The target was a DUF1659 domain-containing protein from Bacillaceae, and the sequence used may represent one domain of it. Its binding site comprised a largely hydrophobic helix face, together with neighbouring strands and loops.

Target sequence: MATAALIDSAMRLELDGGLDADNKPVMKYKNFAHVKTTSTPDQLEAVATALAGLQVYPLVGIRRNDSFAIQQ

Starting antibody Fv: VH: QVQLVQSGAEVKKPGSSVKVSCRASGGTSSIYTISWVRQAPGQGLEWMGGIISLVGATHYAQKFQGRVTITADASTSTAYMELSSLRSEDTAVYYCARRDLRELRSSDPFSLTGEYWGQGTLVTVSS VL: AIRMTQSPSSVSASVGDRVTITCRASQSVLLLLAWYQQKPGKAPKLLIYSASRLASGVPSRFSGSGSGTDFTLTISSLQPEDFATYYCQQYDDYPFTFGPGTKVDIK

Computed backbone of the complex, before any changes:
């Protein structure tokens, strides 16, 4: 039976980039690699909130991307 | 006031690795970046990479990618920089610097616009 | 990587003199430029960030200006404690590169 081991995590900030030249919504992203795989949602939110205070664009979402190794 | 104290000087042979520690005292913030910068004798400064506290996100300068590993232990307020496959041109003073993300304004958390620097650690690579 | 240059490489000046140091980036770094002071045997100290903003505790005789590719650090009235090497650094794009430094000697 195959199993999956979490081997890496990354965090993505989703930012409201305002409107483009045609008045259409634009989404901006900031990616942070090699997040500790044991990071909790609360820890990710605390860091994302601190980082958002430094951004020009408002924070509208936080995503976590996980990489798993499939083991036999 | 944050104070950063680094581990002592080291002499290493080519091909080996070195791990430098950087211990913070006096700060209360849990959200900060530790960056690493080196300075070869008589030369300028070179940014190596950094780590965001709490969640451990890292960014490395491409030049050191694959040879450098930056880690942090929040329970001991200590960051570490390990450089492997050492060469003579890696002889330098290695500095850590801390930027508290809530206190200085910048668009990039890995920038060195922080006010706190360690005393430096001389690493000498010779055969 | 963004290449940074500084001019002059060194300067000798008297106490009270106005000293001007320039820094040039190989491409625009907008306002994302910092200046550091480093005395022999010591860690660098942040003086200026965002091209023109003084860091905490830095005397007002230090000022920064410029944007894009050309930046200037000015010491309006040189003091004996200003003997040091000064580095600019861009933090717009990775890796965050430093200029080669300008050594200021007090005569």
């Amino acid at each position: 039976m195959a199993t999956a081991a979490l081997i890496d995590s990354a965090m993505r900030l989703e930012l409201d980039g305002g409107l483009d030249a045609d008045n259409k919504p634009v989404m901006k992203y900031k990616n942070f690699a090699h997040v500790k795989t044991t990071s909790t949602p609360d820890q990710l939110e605390a860091v994302a909130t601190a980082l958002a205070g430094l951004q020009v664009y408002p924070l509208v979402g936080i995503r976590r991307n996980d990489s798993f190794a499939i083991q036999q | 006031q944050v104070q950063l104290v680094q581990s002592g000087a080291e002499v290493k042979k080519p091909g080996s690795s070195v791990k430098v520690s950087c211990r913070a005292s006096g700060g209360t913030s849990s959200i900060y970046t530790i960056s690493w910068v080196r300075q070869a004798p008589g030369q300028g400064l070179e940014w190596m990479g950094g780590i965001i506290s709490l969640v451990g996100a890292t960014h490395y300068a491409q030049k050191f990618q694959g040879r450098v590993t930056i880690t942090a232990d929040a329970s001991t307020s200590t960051a570490y920089m390990e450089l492997s496959s050492l060469r003579s041109e890696d002889t330098a003073v290695y500095y850590c610097a801390r930027r508290d993300l809530r206190e200085l304004r910048s668009s990039d958390p890995f920038s060195l616009t922080g006010e706190y620097w360690g005393q430096g650690t001389l690493v000498t690579v010779s055969s | 990587a963004i290449r940074m240059t500084q001019s002059p490489s060194s300067v000798s000046a008297s106490v009270g003199d106005r000293v001007t140091i320039t820094c040039r980036a190989s491409q625009s770094v907008l306002l994302l430029l910092a200046w550091y002071q480093q005395k022999p045997g010591k860690a660098p100290k942040l003086l200026i960030y965002s091209a023109s903003r003084l860091a905490s505790g830095v005397p007002s005789r230090f000022s920064g200006s410029g944007s894009g590719t050309d930046f200037t650090l000015t010491i309006s009235s040189l003091q004996p404690e200003d003997f040091a090497t000064y580095y600019c650094q861009q933090y717009d794009d990775y890796p965050f590169t430093f200029g080669p430094g300008t050594k200021v000697d007090i005569k």

All structures and binding outcomes came from computation, not measurement. Numbering is sequential along each chain and follows no antibody scheme. Binder residues are marked VH or VL, and unmarked residues belong to the target.

In the starting model, CDR-H2 lay against Phe32, the Lys36 loop and the helix around Val47. CDR-H1 also met the helix, while CDR-H3 reached Phe32, Leu51 and Gln55. This design served as the first lead.

## Trial 1: VH 55, 58, 107 and 110

Changing VH valine 55 to lysine, threonine 58 to valine, serine 107 to tyrosine and phenylalanine 110 to isoleucine reduced predicted binding, and the starting design was retained. VH Val55 had nestled against Leu44 and Val47, VH Thr58 and VH Ser107 had hydrogen-bonded to Ala33 and Gln55, and VH Phe110 had met Phe32. The variant could not be placed reliably, so a charge in the hydrophobic site at VH 55 was only one possible cause.

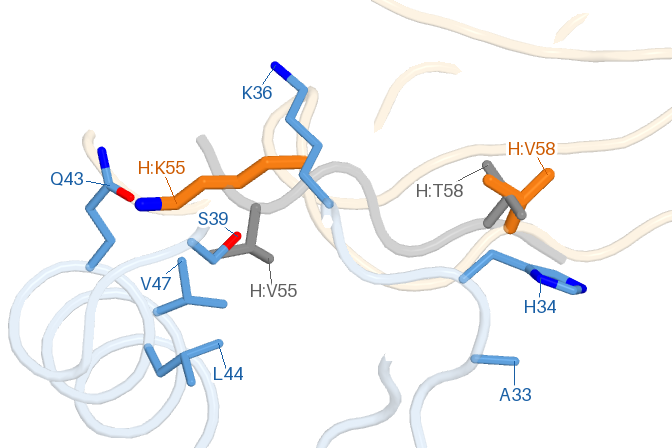
VH valine 55 to lysine and threonine 58 to valine, overlaid on the earlier pose near Ala33, Lys36 and Val47, with old side chains gray, new ones orange and target residues blue. These views use one predicted model apiece and draw its polar contacts as dashes; the discussion ignores those that don't recur across predictions.

## Trial 2: VH 55

Substitution of VH valine 55 to isoleucine, in CDR-H2, was predicted to strengthen binding and gave the current lead. Isoleucine preserved the backbone hydrogen bond with Lys36 and the packing against Gln43, Leu44 and Val47, while exchanging Ser39 for Val35. The extra carbon probably filled this hydrophobic recess better. Elsewhere, VH Ile52 reached Val47 and VH Arg102 reached Ala50, although VH Thr58 lost its bond with Ala33.

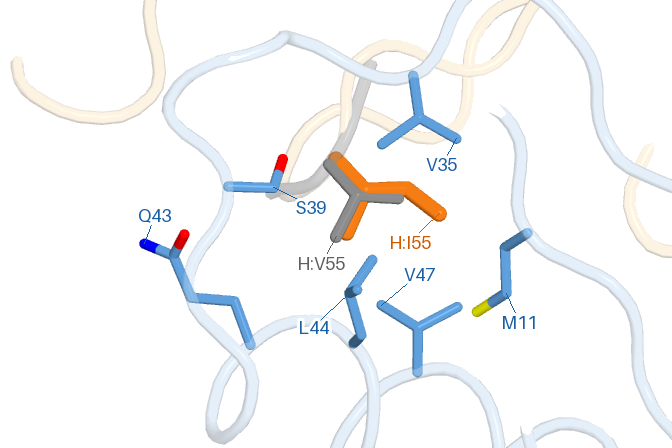
VH valine 55 to isoleucine, among Val35, Gln43, Leu44 and Val47.

## Trial 3: VH 54, 55, 56 and 110

The substitutions were VH leucine 54 to histidine, isoleucine 55 to glutamine, glycine 56 to glutamine and phenylalanine 110 to tyrosine. Predicted binding was greatly reduced, and none was kept. In the current lead, VH Leu54 and VH Ile55 covered Val47, VH Gly56 skirted the Lys36 loop, and VH Phe110 met Phe32. No dependable pose emerged, but a more polar CDR-H2 tip plausibly matched the helix poorly.

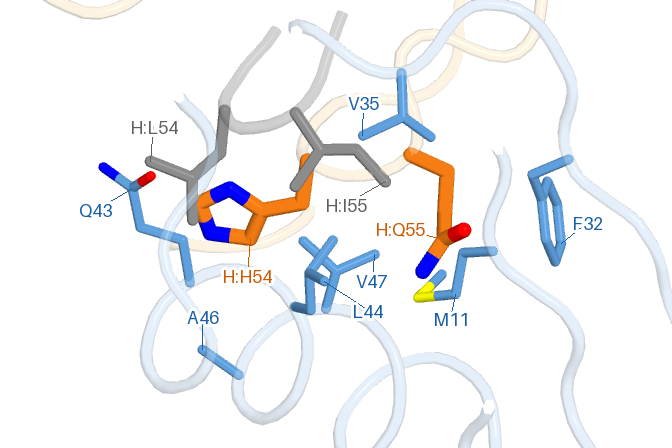
VH isoleucine 55 to glutamine and leucine 54 to histidine, overlaid on the earlier pose near Val35, Gln43 and Val47.

## Trial 4: VH 52, 55, 58 and 110

A variant combining VH isoleucine 52 to valine, isoleucine 55 to lysine, threonine 58 to isoleucine and phenylalanine 110 to leucine came out far behind in the prediction and was dropped. The original residues had together covered Phe32, Val35, Leu44 and Val47, but the new contacts were too uncertain to assign. Lysine at VH 55, shared with trial 1, was again a suspect, though neither trial isolated it.

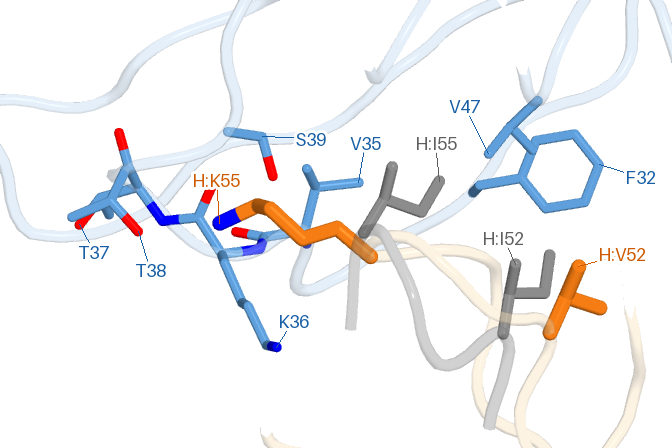
VH isoleucine 55 to lysine and isoleucine 52 to valine, overlaid on the earlier pose near Phe32, Lys36 and Val47.

## Trial 5: VH 33

In CDR-H1, VH threonine 33 to isoleucine was predicted to boost binding greatly and was carried forward. Threonine had made no stable target contact, and isoleucine only grazed Leu51 and Leu54. However, the pose shifted: VH Ile52 moved from Val47 to Leu51, VH His59 met Phe32, and VH Thr58 regained its backbone bond with Ala33, while some contacts with Lys36 and Ala50 lapsed. The benefit probably arose from this reseating more than from direct packing.

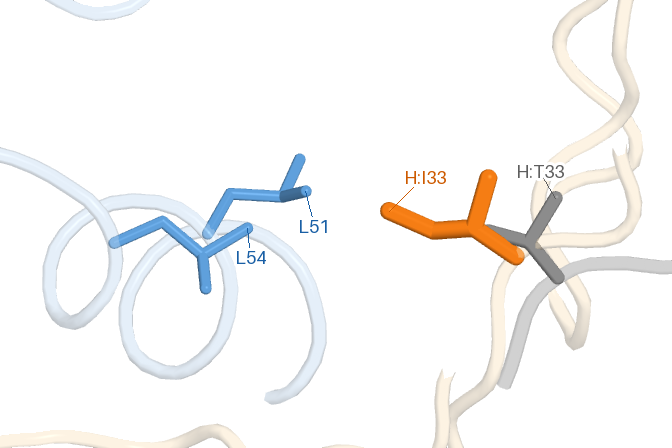
VH threonine 33 to isoleucine, near Leu51 and Leu54.

## Trial 6: VH 101

Predicted binding was reduced by VH leucine 101 to isoleucine, in CDR-H3, so leucine stayed. Leucine had rested on Ala50 and Leu54, whereas isoleucine met Ala50 and Leu51. The pose moved, and despite some new contacts, VH Ile31 left Ala50, VH Ile52 left Leu51 and VH His59 left Phe32. Branching nearer the backbone may have disturbed the seating reached in trial 5.

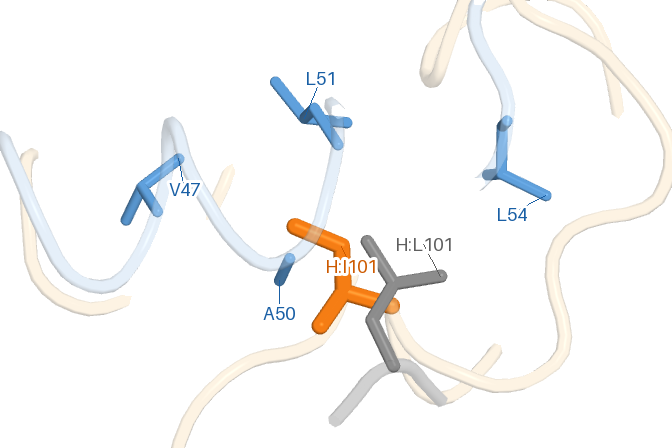
VH leucine 101 to isoleucine, beside Ala50, Leu51 and Leu54.

## Trial 7: VH 101

Changing VH leucine 101 to asparagine was predicted to weaken binding, and the current lead stood. Asparagine retained Ala50 but gave up Leu54, and VH Ile52 lost Leu51. A polar amide was presumably a poorer cover for this nonpolar stretch of helix.

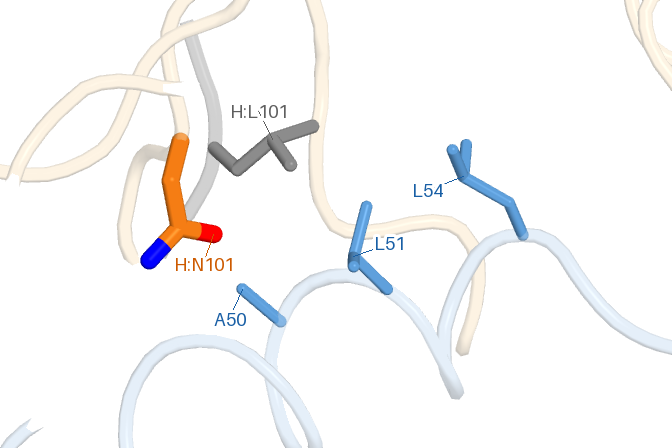
VH leucine 101 to asparagine, beside Ala50, Leu51 and Leu54.

## Trial 8: VH 57 and 99

Together, VH alanine 57 to serine and arginine 99 to methionine improved predicted binding, and both were kept. VH Ala57 had only brushed the segment from Phe32 to Val35, whereas serine hydrogen-bonded to the Ala33 backbone. In CDR-H3, methionine reached Leu54, where arginine had lacked a steady partner. VH His59 also gained Ala33, while VL Leu30 lost Val56. The new hydrogen bond, the added hydrophobic cover or both could have accounted for the gain.

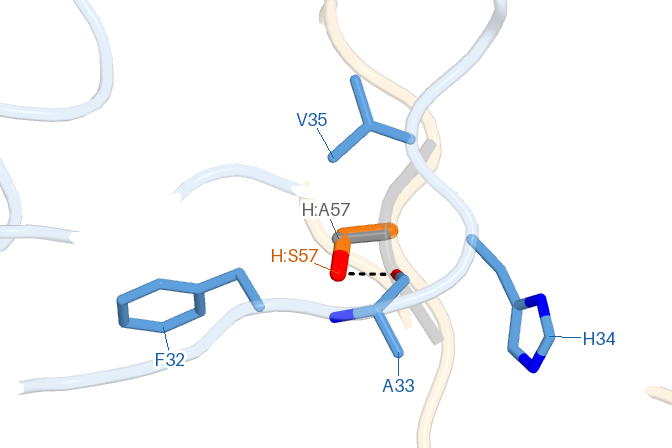
VH alanine 57 to serine, alongside Phe32, Ala33, His34 and Val35.

## Trial 9: VH 52, 54 and 102, VL 50

This trial combined VH isoleucine 52 to tryptophan, leucine 54 to glutamate and arginine 102 to tyrosine with VL serine 50 to leucine. It came out far behind in the prediction and was discarded. VH Trp52 added Val47, VH Tyr102 lay on Thr49 and Ala50, and VL Leu50 reached Leu54. Against this, VH Glu54 traded packing on Val47 for a hydrogen bond to Gln43, and VH Glu103 and VH Ser111 lost helix contacts. Charge near Val47 or crowding by the larger residues may have outweighed the added packing.

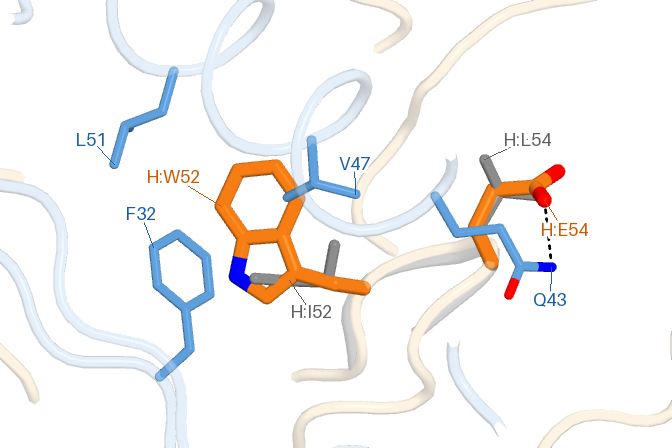
VH isoleucine 52 to tryptophan and leucine 54 to glutamate, with Phe32, Gln43, Val47 and Leu51.

## Trial 10: VH 53, 57, 101 and 110

With VH serine 53 to glutamate, serine 57 to tyrosine, leucine 101 to proline and phenylalanine 110 to tyrosine, predicted binding was essentially unchanged, and the current lead remained. VH Glu53 gained a backbone hydrogen bond to Lys36, and VH Tyr57 replaced the serine's hydrogen bond with packing on Phe32, Ala33 and Val35. VH Pro101 held both Ala50 and Leu54, unlike isoleucine or asparagine. VH Tyr110 had no stable contact, and VH Thr58 lost its bond with Ala33. Gains and losses may have cancelled.

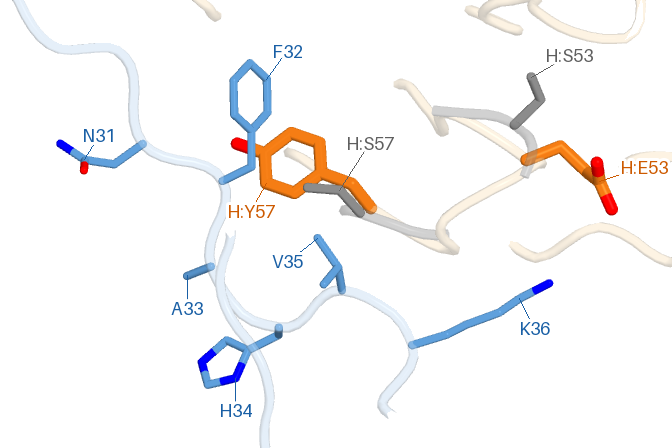
VH serine 57 to tyrosine and serine 53 to glutamate, near Phe32, Ala33, Val35 and Lys36.

## Trial 11: VH 104

Substitution of VH leucine 104 to glycine left predicted binding about the same and was not adopted. Leucine had leaned on Gly53, while glycine merely skimmed Thr49. Within CDR-H3, VH Leu101 gained Leu51 and VH Phe110 gained Val56, as VH Glu103 and VH Ser111 lost helix contacts. The loop apparently compensated for the missing side chain.

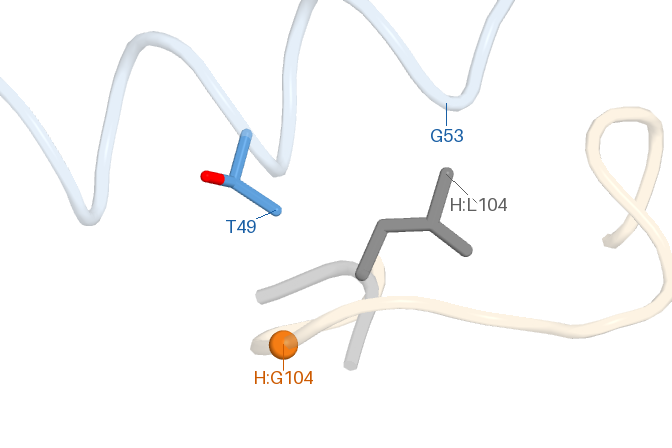
VH leucine 104 to glycine, near Thr49 and Gly53.

## Trial 12: VH 102, 104 and 110, VL 94

Here VH arginine 102 to lysine, leucine 104 to glycine and phenylalanine 110 to glutamine accompanied VL tyrosine 94 to phenylalanine. The variant came out ahead in the prediction and became the current lead. VH Phe110 had scarcely reached Gly53, but glutamine formed a backbone hydrogen bond with it and lay along Leu54, Gln55 and Val56. VH Lys102 and VH Gly104 were peripheral, VL Phe94 preserved the contact with Phe32, and VL Leu32 gained Leu54. A closer fit around the helix end was a plausible cause, although no single substitution could be credited.

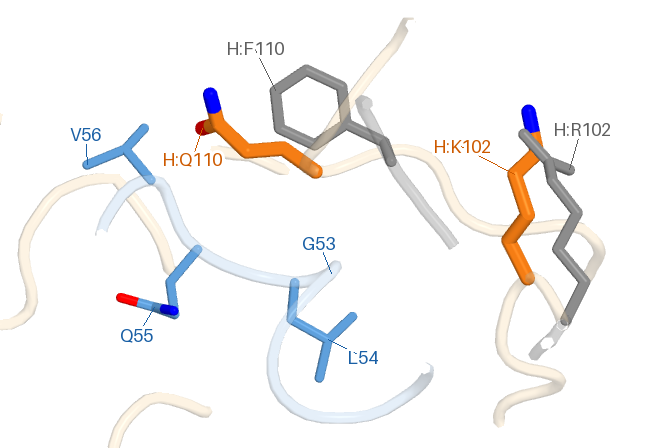
VH phenylalanine 110 to glutamine and arginine 102 to lysine, with Gly53, Leu54, Gln55 and Val56.

## Trial 13: VH 55 and 101

Pairing VH isoleucine 55 to tryptophan with VH leucine 101 to isoleucine was predicted to diminish binding sharply, and neither was kept. Tryptophan extended to Met11, Phe32, Ala48 and Leu51, yet VH Thr58 and VH His59 lost their hydrogen bonds with Ala33, and VH Ile101 lacked the leucine's contact with Leu51. The bulky ring may have levered CDR-H2 off the strand. Isoleucine at VH 101 had been unfavourable alone, however, and could have shared the blame.

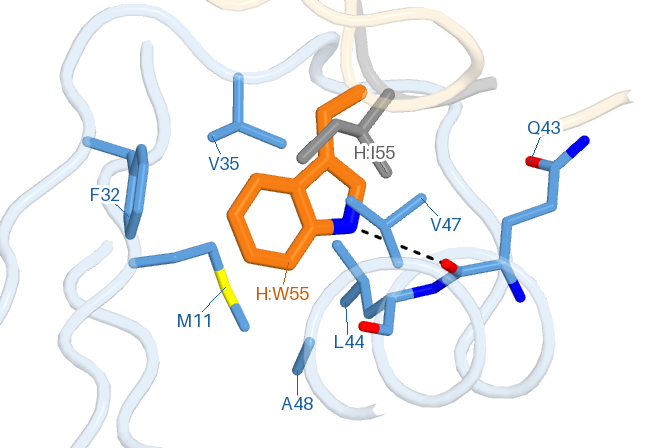
VH isoleucine 55 to tryptophan, among Met11, Phe32, Val35, Leu44 and Val47.

## Trial 14: VH 110, VL 30

After VH glutamine 110 to lysine and VL leucine 30 to aspartate, predicted binding was effectively unchanged, so the current lead was retained. Lysine kept the Gly53 backbone bond and the Val56 contact, but not Leu54 or Gln55. In CDR-L1, aspartate only approached Lys28 and Tyr57, where leucine had rested against Tyr57. These lost contacts seemed dispensable, or were offset as VH Leu54 reached Gln43.

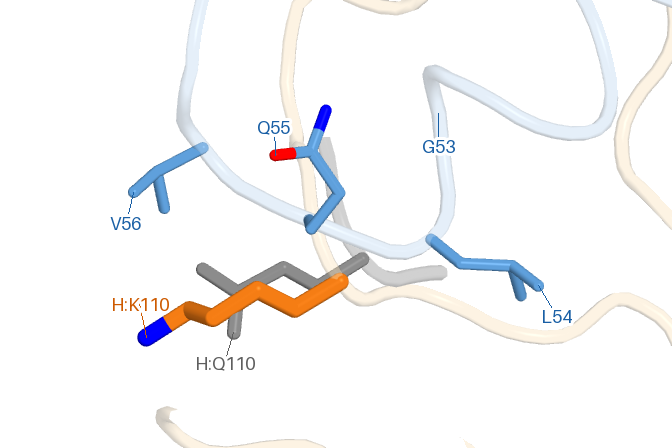
VH glutamine 110 to lysine, beside Gly53, Leu54, Gln55 and Val56.

## Trial 15: VH 34 and 110

The combination of VH isoleucine 34 to valine and glutamine 110 to aspartate came out about level in the prediction and was not carried forward. Neither residue at VH 34 engaged the target. Aspartate lost the glutamine's backbone bond and packing, but neighbouring VH Ser111 formed hydrogen bonds with Ala50 and Gly53. This suggested that CDR-H3 could hold the helix end in more than one way.

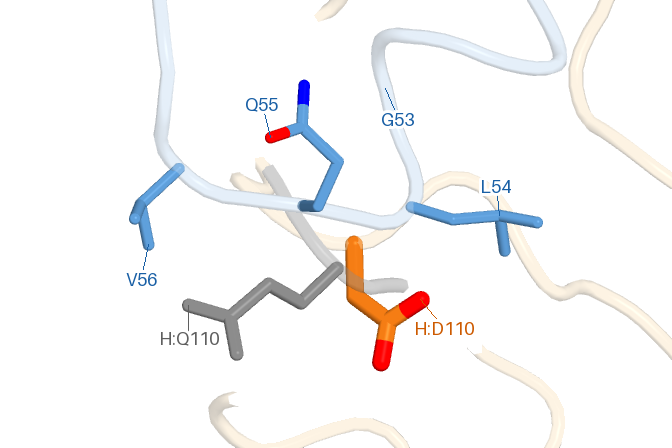
VH glutamine 110 to aspartate, beside Gly53, Leu54, Gln55 and Val56.

## Trial 16: VH 55, VL 93

Changing VH isoleucine 55 to methionine and VL aspartate 93 to tyrosine reduced predicted binding, and both were dropped. Methionine kept the Lys36 backbone bond and reached Met11 and Phe32, but lost Gln43. In CDR-L3, tyrosine lay against Lys30, which aspartate had hardly touched. Meanwhile, VH Gln110 lost Gln55 and Val56. That loss, methionine's flexibility or the removal of a negative charge near Lys30 could each have contributed.

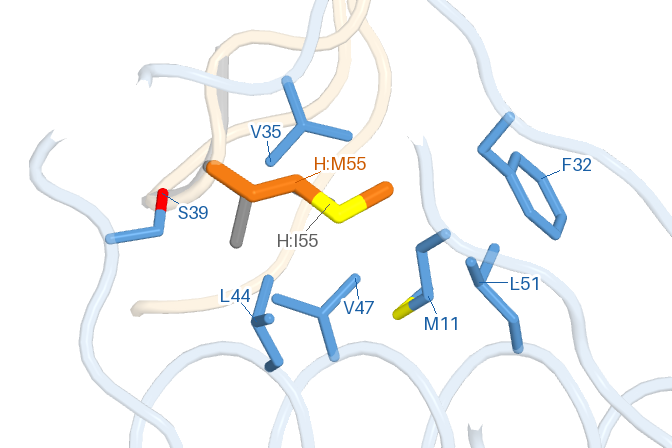
VH isoleucine 55 to methionine, among Met11, Phe32, Val35, Leu44 and Val47.

## Trial 17: VL 32

In CDR-L1, VL leucine 32 to histidine was predicted to weaken binding greatly and was rejected. Histidine maintained contact with Leu54 and Gln55 and added a hydrogen bond to the Leu54 backbone. However, VH Gln110 lost its packing from Leu54 to Val56. Because similar losses had been tolerated in trials 14 and 15, they explained the result incompletely, and placing a polar ring against Leu54 may have carried its own cost.

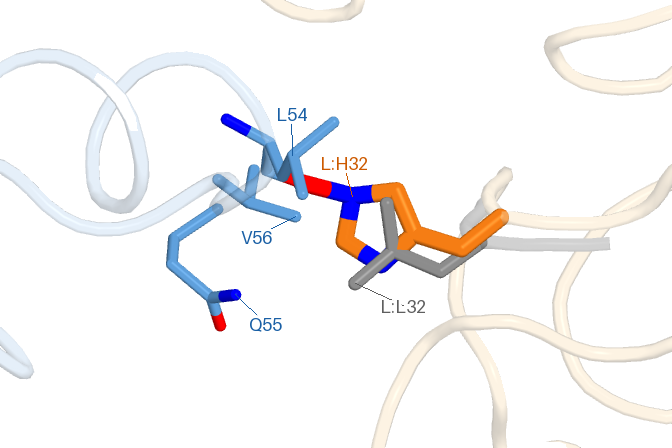
VL leucine 32 to histidine, beside Leu54, Gln55 and Val56.

## Final design and target preferences

The best design was that of trial 12, which came out far ahead of the start in the prediction and had a confidently modelled interface. Its new residues were Ile33, Ile55, Ser57, Met99, Lys102, Gly104 and Gln110 in VH, and Phe94 in VL.

Final sequence: VH: QVQLVQSGAEVKKPGSSVKVSCRASGGTSSIYIISWVRQAPGQGLEWMGGIISLIGSTHYAQKFQGRVTITADASTSTAYMELSSLRSEDTAVYYCARMDLKEGRSSDPQSLTGEYWGQGTLVTVSS VL: AIRMTQSPSSVSASVGDRVTITCRASQSVLLLLAWYQQKPGKAPKLLIYSASRLASGVPSRFSGSGSGTDFTLTISSLQPEDFATYYCQQYDDFPFTFGPGTKVDIK

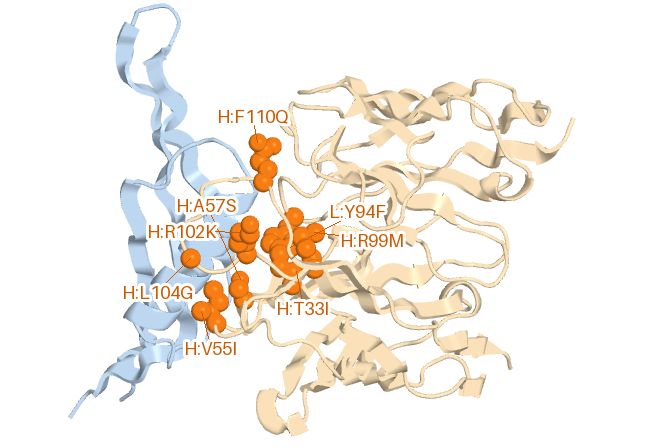
The final complex, with the target pale blue, the binder pale orange and side chains differing from the start as orange spheres.

The predictions favoured aliphatic side chains of moderate size along the target helix. Single substitutions supported isoleucine at VH 55 beside Val35, Leu44 and Val47, isoleucine at VH 33 near Leu51, and leucine at VH 101 and VL 32 against Leu54. Proline at VH 101 was tolerated in combination. VH Ile31 and VH Leu54 completed the cover around Val47.

Beside the helix, the favoured model had VH Ser57, VH Thr58 and VH His59 hydrogen-bonded to the Ala33 backbone, with VH Ile52, VH His59 and VL Phe94 surrounding Phe32. VL Asp92 formed a salt bridge with Lys30. At the helix end, a backbone bond from CDR-H3 to Gly53 appeared to matter more than the particular polar side chain at VH 110.

The predictions disfavoured histidine at VL 32 and isoleucine or asparagine at VH 101. Less certainly, since the evidence came from combined substitutions, they also disfavoured polar or charged residues at VH 54 and VH 55, tryptophan at VH 52 or VH 55, and methionine at VH 55. Extra contacts alone did not ensure better predicted binding, particularly when existing contacts along the strand or helix were lost.